# Reading an Antibody Interface on a DUF2442 Domain

## The target surface

The binder covers a patch where helices meet the loops between them. Acidic, basic, aliphatic and aromatic side chains all sit within it. The target is a DUF2442 domain-containing protein from Caldilineaceae, and the sequence shown may be one domain of it. The binder is an antibody Fv.

Target sequence: MLLHVTSVEVLDDFRLYVHFNNGEAGIADLMPELYGEVFEPLRNPDLFRKVYLTSRTIEWPNGADFAPEYLLSLVQNQEQVKA

Starting antibody, VH then VL: VH: EVQLVQSGPELKKPGASVKVSCKASGYTFINDYMNWVRQAPGQGLEWMGWIKTYSGKPTYADDFKGRFVFSLDTSVSTAYLQISSLKAEDTAVYYCERSSRDHNWGQGTLVTVSS VL: DIQVTQSPSSLSASVGDRVTITCITSTDGGWSANWYQQKPGKVPKLLISGGGRLQPGVPSRFSGSGSGTDFTLTISSLQPEDVATYYCLQALGKPSTFGQGTKVEIK

Predicted complex (target, then binder):
């Protein structure tokens, strides 16, 4: 089954709570990812909270997105810390 | 060391096509964006759009929808810009630029279109 | 597309002067303006990202400020090596747009 994001919720401090179609879910801390012309604008909280779900992943109005597999890797690494 | 090395200058006639390459080295060619920027002689910078390296999905600025095509060959870590039906106004330096923490630019490729 | 207007289009100042370049956008950008420097015959170089974050190796005389639709690049004490054209970029959405550029010269 092709991995995709099924839901997203904006948390404080540039974090998201995300669900995947494989049953995984968790917090992705995106602060370390907000670099470059595409991602750094998301350090504006007003833009960050405008994330929306697409058919495969999440996206922001400026066109930023993440590979679903990369987003899951962030969740899994942080799950070890938060559990 | 991260490097973006572009193909050499091109001299073309109107109606021809050109393909500019941008070979990346010194980093892992994965979840990243490659931008293309144009600068006509004596003019400012124009952002043409980008391509996502993991999916090959391009995004074009409005003025660059149509004759301009971004593509990748991930086996050689190379991004391409193809311009078809060349016009004199396409004469410019074309830069690739990596959208990342380090903000690396290619050296630019001059494309000259003249009769 | 987002319209981005820089002012002035050119300026001439003396070594040691404070120089200010303004970038005005048609859409509220928060603090998301990047500033680039291009010296003649050279590739562009990012100086300042986002909310005024100075890039590594950029002298501290460069600073960025502003929010909403109004952004400013300041050179607190102009030096001879700062002769260049400066561009702002608002990278909020598709398409991203460069300002027209500001050419800075020494008197």
């Amino acid at each position: 089954m092709l991995l995709h994001v099924t839901s997203v919720e904006v948390l404080d401090d540039f974090r998201l709570y995300v669900h995947f179609n494989n049953g995984e879910a968790g917090i992705a801390d995106l602060m370390p990812e907000l670099y470059g012309e595409v991602f750094e604008p998301l350090r504006n909280p007003d833009l960050f909270r405008k994330v929306y779900l697409t058919s495969r992943t999440i996206e922001w109005p400026n066109g930023a997105d993440f590979a679903p597999e990369y987003l899951l890797s962030l969740v899994q690494n942080q799950e070890q810390v938060k559990a | 060391e991260v490097q973006l090395v572009q193909s050499g200058p091109e001299l073309k006639k109107p109606g021809a096509s050109v393909k500019v390459s941008c070979k990346a080295s010194g980093y892992t060619f994965i979840n990243d964006y490659m931008n293309w920027v144009r600068q006509a002689p004596g003019q400012g910078l124009e952002w043409m759009g980008w391509i996502k390296t993991y999916s090959g999905k391009p995004t074009y600025a409005d003025d660059f929808k149509g004759r301009f095509v971004f593509s990748l060959d991930t086996s050689v870590s190379t991004a391409y810009l193809q311009i078809s039906s060349l016009k004199a106004e396409d004469t410019a330096v074309y830069y690739c630029e990596r959208s990342s923490r380090d903000h690396n630019w290619g050296q630019g490729t001059l494309v000259t279109v003249s009769s | 597309d987002i319209q981005v207007t820089q002012s002035p289009s050119s300026l001439s100042a003396s070594v040691g002067d404070r120089v200010t370049i303004t970038c005005i956008t048609s859409t509220d950008g928060g603090w998301s303006a990047n500033w680039y420097q291009q010296k003649p015959g050279k590739v562009p170089k990012l100086l300042i990202s986002g909310g005024g974050r100075l890039q590594p190796g950029v002298p501290s005389r460069f600073s960025g400020s502003g929010s909403g639709t109004d952004f400013t690049l300041t050179i607190s004490s102009l030096q001879p090596e700062d002769v260049a054209t400066y561009y702002c970029l608002q990278a909020l959405g598709k398409p991203s747009t460069f300002g027209q550029g500001t050419k800075v010269e020494i008197k």

Residues are numbered sequentially along each chain shown. Binder residues carry the prefix H: or L:, and residues without a prefix belong to the target. The helices contribute E33, F39, E40, P41, R43, L47 and Y70, among others; the loops contribute E37, V38, N62, D65 and F66.

Every structure and every outcome here is a model's prediction, and no experiment has tested any of them. The starting antibody has no confidently modelled pose, so its contacts are unknown. Each mutant is compared with the template, the best design so far.

## The H3 tip near E37 and F39

The first mutant pairs H:S100A, in H3, with L:G93S, in L3. It is predicted to bind much more strongly than the start, and it becomes the template. H:A100 now grazes the stretch from Y35 to F39, while L:S93 makes no lasting contact. Alanine lacks serine's hydroxyl, which may suit a spot beside V38 and F39, but the pair is not separated and the start offers no contacts to compare.

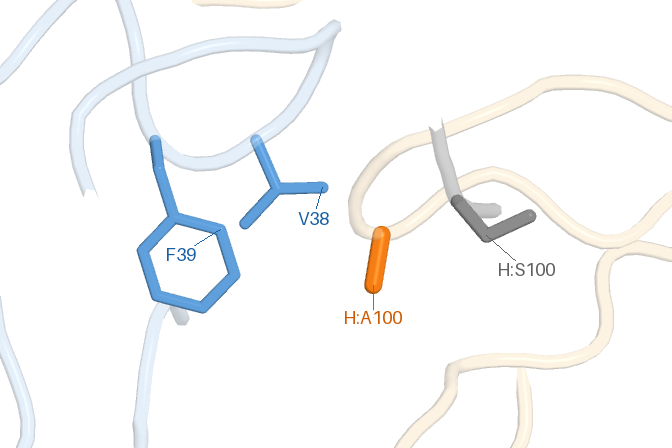
Close-up of H:S100A, old side chain gray and new one orange, with the old binder laid onto the new pose and target residues V38 and F39 in blue. Dashes in these pictures mark polar contacts in a single prediction; the discussion ignores those that don't recur across predictions.

The H:K57R and H:A100E substitutions, in H2 and H3, come together. Predicted affinity shows a large loss, and the template stays. H:R57 gains a salt bridge with E59, where lysine had no lasting contact. H:E100 forms a backbone-to-backbone hydrogen bond with E37, yet its side chain brings negative charge to an acidic neighbourhood. That is a likely reason for the loss, though the pair is not split.

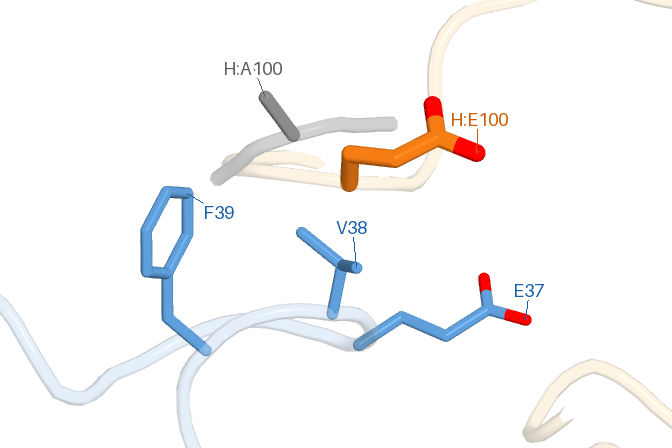
Close-up of H:A100E with target residues E37, V38 and F39.

Next, H:A100M is combined with H:R101K. In silico, this mutant's affinity declines relative to the template, which is kept. H:M100 rests against F39, which alanine only grazed. In the template, the side chain of H:R101 hydrogen-bonds to the backbone of E33, forms a salt bridge with E33 and lies against E33, Y35 and F39; H:K101 keeps only the salt bridge. The loss of packing around position 101 may matter, but two changes are mixed here.

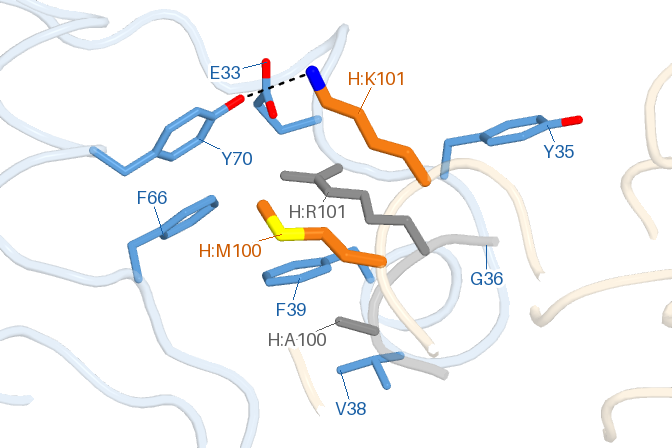
Close-up of H:R101K and H:A100M with target residues including E33, Y35, V38 and F39.

## H1 facing D65, and its H3 neighbour

If H:Y33Q, in H1, and L:K94D, in L3, are applied to the template, binding is predicted to go down, so neither is carried forward. H:Y33 packs against V38 and A64 and hydrogen-bonds to both the side chain and the backbone of D65. H:Q33 keeps only the side-chain bond. L:K94 merely grazes N62, whereas L:D94 packs on N62 and G63 and bonds backbone to backbone with P61. Glutamine's lack of an aromatic ring may explain the lost packing, but the contacts do not show which change costs more.

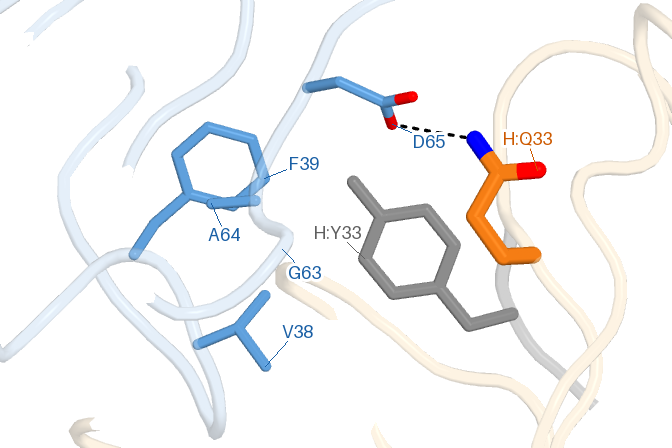
Close-up of H:Y33Q with target residues including V38, A64 and D65.

H:R101K is now tried alone. This mutant is predicted to bind about as strongly as the template, which stays in place. Lysine keeps the salt bridge with E33 and the packing on E33, Y35 and F39, losing only the side-chain bond to E33's backbone. The shared positive charge is a plausible reason for the parity. The result also hints that lysine alone does not account for the earlier loss alongside H:A100M.

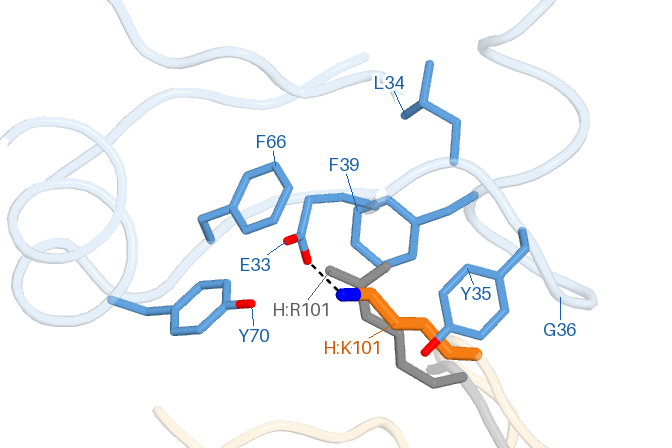
Close-up of H:R101K with target residues including E33, Y35 and F39.

The H:Y33L and H:R101Y substitutions are made together. Predicted affinity falls, and the template is unchanged. H:L33 packs on V38 and G63 but has no polar group for D65. H:Y101 still lies against E33, Y35 and F39 and hydrogen-bonds to E33, but the salt bridge is gone. Losing the positive charge beside E33 probably contributes, although the change at position 33 may too.

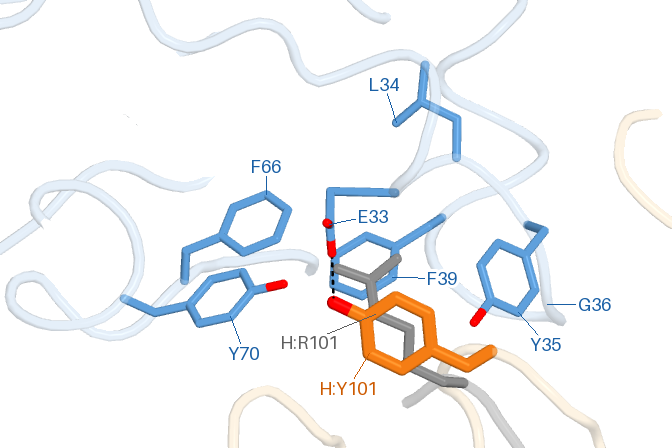
Close-up of H:R101Y with target residues including E33, Y35 and F39.

## The light-chain edge by E40 and P41

L:W31K, in L1, is paired with L:R53E, in L2. In silico, the mutant's affinity declines relative to the template, which is retained. L:W31 only brushes P41, and L:K31 has no lasting contact. L:R53 forms a salt bridge with E40 despite sitting near the like-charged R43; L:E53 makes no lasting contact. Giving up the charge that complements E40 is the likelier cost, though the pair leaves this unproven.

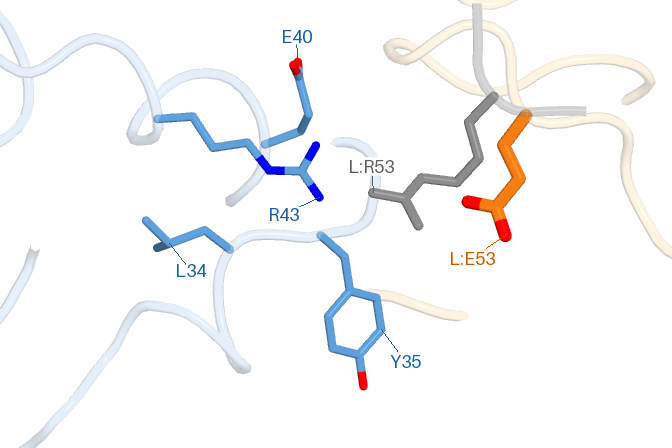
Close-up of L:R53E with target residues including E40 and R43.

## H2 and H3 across helix and loop

If H:Y54W, in H2, and H:R101W, in H3, are applied together, binding is predicted to go down sharply. The template stays. There, H:Y54 hydrogen-bonds to D65 and packs on A67 and P68, while H:R101 holds E33 as before. The mutant has no confidently modelled pose, so its contacts cannot be read. Tryptophan cannot replace arginine's charge, which may be part of the problem.

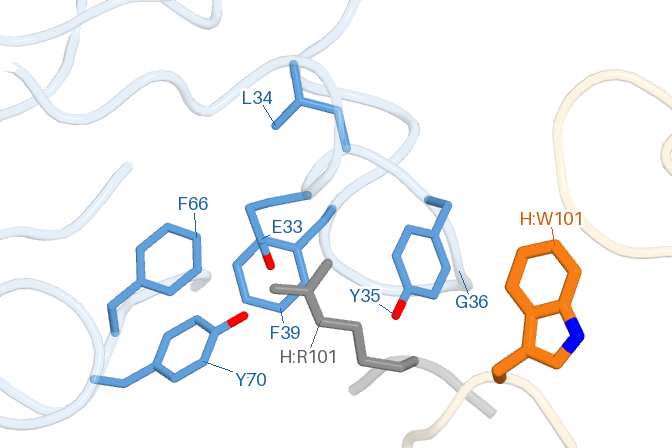
Close-up of H:R101W, with the variant laid onto the earlier design's pose and target residues including E33, Y35 and F39.

H:A100L is joined by L:W31Y. This mutant is predicted to bind less strongly than the template, so both changes are dropped. H:L100 packs on V38 and F39 and bonds to V38 through its backbone, which is more contact than alanine makes. Meanwhile H:Y33 loses its packing on V38, and L:Y31 moves from grazing P41 to grazing N44. Leucine's extra bulk may disturb its neighbours, but the pair hides its separate effect.

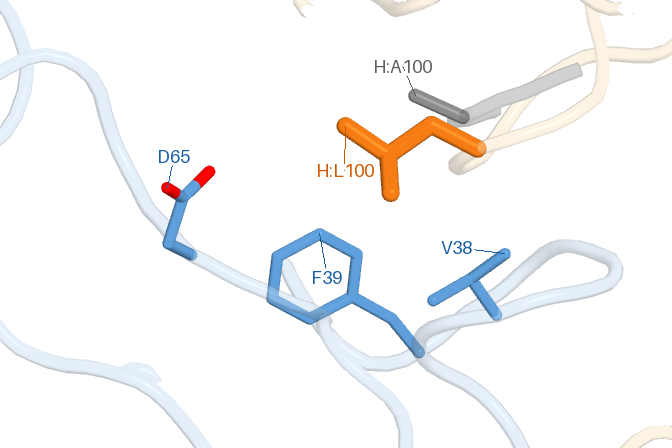
Close-up of H:A100L with target residues V38, F39 and D65.

H:A100Y and H:R101W are tested as a pair. Predicted affinity drops, and the template remains. On paper the new contacts look generous: H:Y100 packs on F39 and hydrogen-bonds to D65, and H:W101 spreads over E33, Y35, F39, F66 and Y70. What disappears is the salt bridge with E33. The missing charge may outweigh the added aromatic surface, which is a useful warning against simply counting contacts.

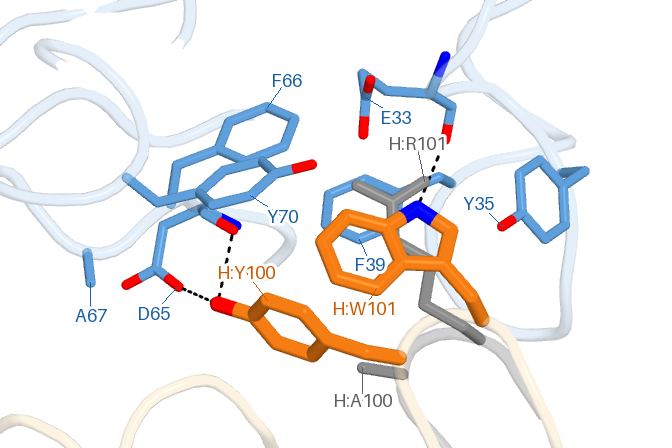
Close-up of H:R101W and H:A100Y with target residues including E33, F39, D65, F66 and Y70.

## H1 and L1 at the two flanks

Two H1 substitutions, H:I30L and H:Y33V, are made together. In silico, affinity declines greatly relative to the template, which is kept. Position 30 has no lasting contact before or after. H:V33 only skims V38, having lost the packing on A64 and both bonds to D65. Valine is small and has no polar group to offer D65, which probably explains part of the loss.

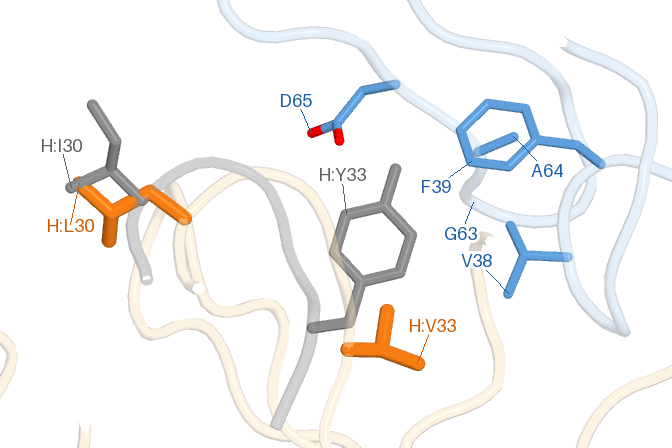
Close-up of H:Y33V and H:I30L with target residues including V38, A64 and D65.

H:Y33E is combined with L:W31E. If both are applied, binding is predicted to go up, and the mutant becomes the new template. H:E33 gives up tyrosine's packing and hydrogen bonds and sits near D65, which has the same charge. L:E31 has no lasting contact. Elsewhere, H:Y54 packs on T57 and D65, and H:A100 gains a backbone-to-backbone bond with E37. Like charges normally repel, so the contacts do not explain this gain, nor does the pair show which change earns it.

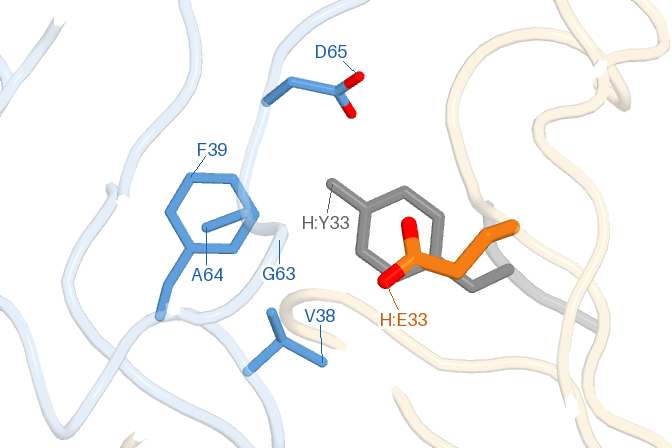
Close-up of H:Y33E with target residues including V38, A64 and D65.

L:G30L, in L1, is made alone. This mutant is predicted to bind less strongly than the template, which stays. Neither glycine nor leucine touches the target steadily. Nearby, L:A91's backbone loses its hydrogen bond to N62, and L:L92 shifts from L47 to P41. Any effect of leucine's bulk would have to be indirect, and the contacts leave the cause open.

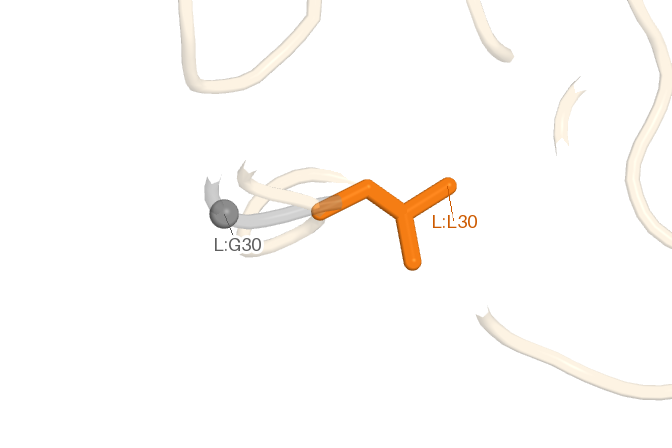
Close-up of L:G30L, where no target residue is close enough to be drawn.

## Where H3 meets L3

H:A100M returns, this time with L:K94Y. Predicted affinity shows a large loss, and the template is retained. H:A100 has backbone bonds to both E37 and V38 and packs on F39. H:M100 keeps only the V38 bond while packing on V38, F39 and A64. L:Y94 rests on N62 just as L:K94 did. Methionine's size may cost the backbone bond to E37, but the tyrosine is not cleared of blame.

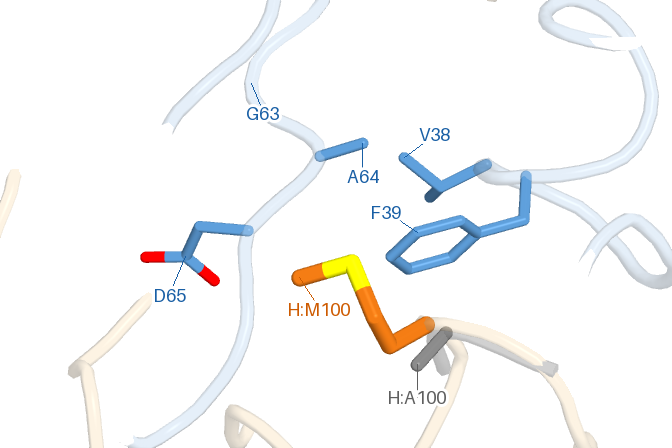
Close-up of H:A100M with target residues including V38, F39 and A64.

L:L92F, in L3, is tried by itself. In silico, its affinity declines relative to the template, which is unchanged. L:L92 packs on L47, one oily side chain against another, whereas L:F92 only brushes the polar N62. The lost hydrophobic contact is a reasonable explanation.

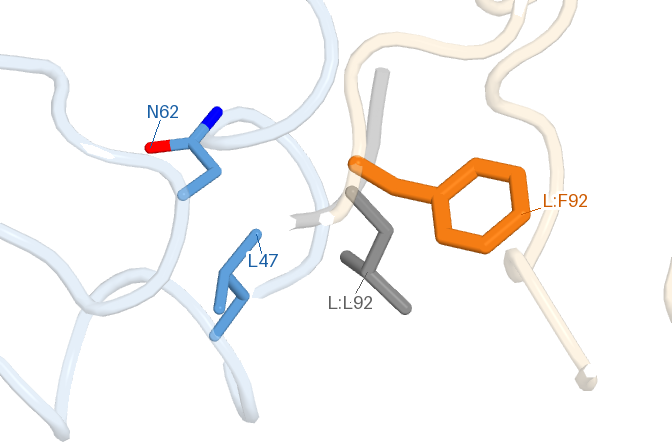
Close-up of L:L92F with target residues L47 and N62.

L:K94Y now comes with L:S96R, also in L3. If the two are applied, binding is predicted to go up, and the mutant becomes the template. L:Y94 still packs on N62. L:S96 has no lasting contact, but L:R96 forms a salt bridge with E37, and H:H103 gains a hydrogen bond to the same residue. Arginine's charge complements the glutamate, a likely source of the gain, although the two substitutions are not tested apart.

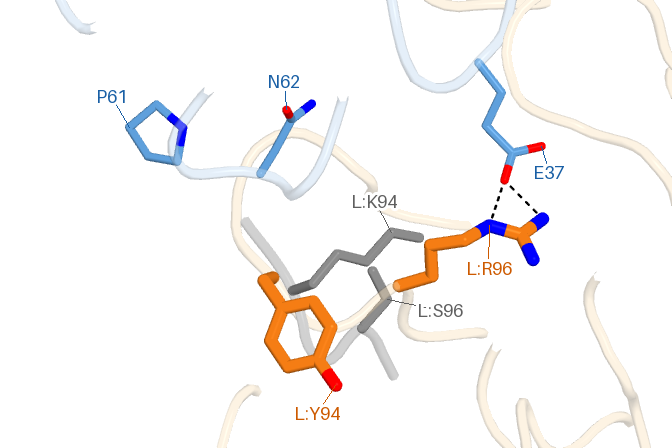
Close-up of L:K94Y and L:S96R with target residues E37, P61 and N62.

H:H103D, in H3, is a single substitution. This mutant is predicted to bind less strongly than the template, which stays. H:H103 packs on E37 and hydrogen-bonds to it; H:D103 instead places a like charge nearby. Repulsion between the two acids is the likely cause.

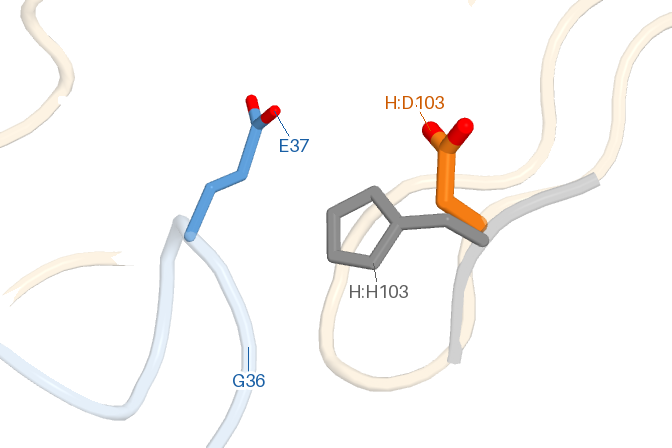
Close-up of H:H103D with target residues G36 and E37.

L:L92F is tested again, now beside L:Y94 and L:R96. Predicted affinity gains, and the mutant becomes the template. Here both L:L92 and L:F92 pack on P41, and L:S32 joins them there, while H:H103 loses its hydrogen bond to E37. An aromatic ring generally suits proline, which may explain the gain. The same substitution fared worse earlier, so its value depends on its surroundings.

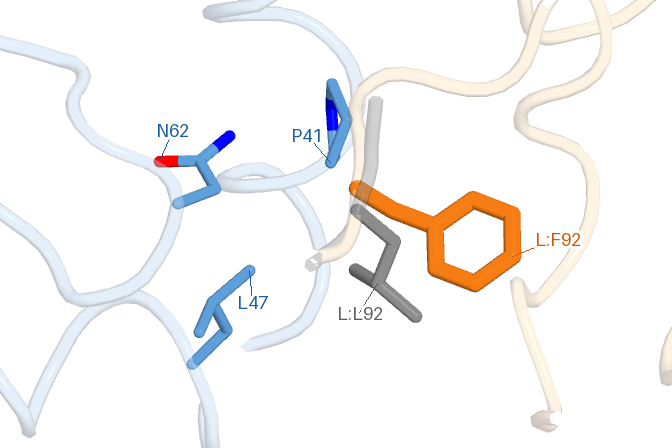
Close-up of L:L92F with target residues P41, L47 and N62.

## The assembled interface

This last mutant is the overall best, and its affinity is predicted to be far better than the start's. Its interface is modelled with confidence.

Final antibody, VH then VL: VH: EVQLVQSGPELKKPGASVKVSCKASGYTFINDEMNWVRQAPGQGLEWMGWIKTYSGKPTYADDFKGRFVFSLDTSVSTAYLQISSLKAEDTAVYYCERSARDHNWGQGTLVTVSS VL: DIQVTQSPSSLSASVGDRVTITCITSTDGGESANWYQQKPGKVPKLLISGGGRLQPGVPSRFSGSGSGTDFTLTISSLQPEDVATYYCLQAFSYPRTFGQGTKVEIK

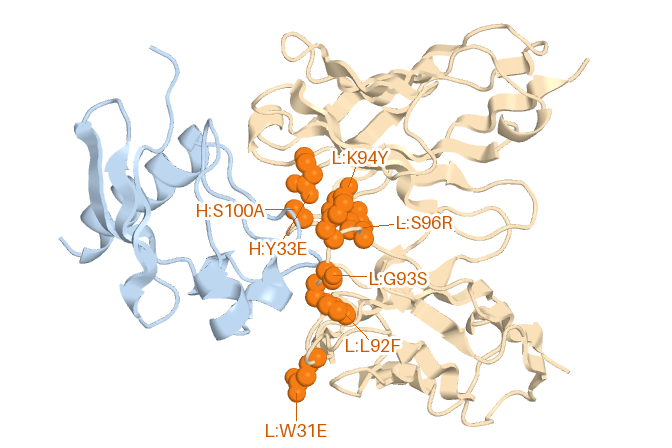
The whole final complex, target pale blue and binder pale orange, with side chains that differ from the start as orange spheres.

## What this target wants from a binder

The predictions favor positive charge against the acidic patch. H:R101 pairs with E33, and lysine does about as well there, while tyrosine and tryptophan appear only in weaker pairs. L:R96 pairs with E37 and L:R53 with E40, though neither is tested alone. Negative charge near E37 is best avoided: H:H103D shows this by itself, and H:A100E agrees within a pair.

At H:100, the predictions favor small alanine, whose backbone reaches E37 and V38. Glutamate, methionine, leucine and tyrosine all do worse there, but always with a companion change. At H:54, tyrosine serves D65 and its neighbours, and tryptophan falls short only in a pair.

On the light chain, an aromatic side chain at L:92 is favored against P41 once L:Y94 and L:R96 are in place, but not before. L:Y94 rests on N62, yet its own contribution is unclear. L:G30 is better left small.

H:33 deserves the most caution. Glutamate belongs to a favored pair despite the nearby D65, while glutamine, leucine and valine belong to weaker ones. That preference is worth noting, but it is not a rule about charge.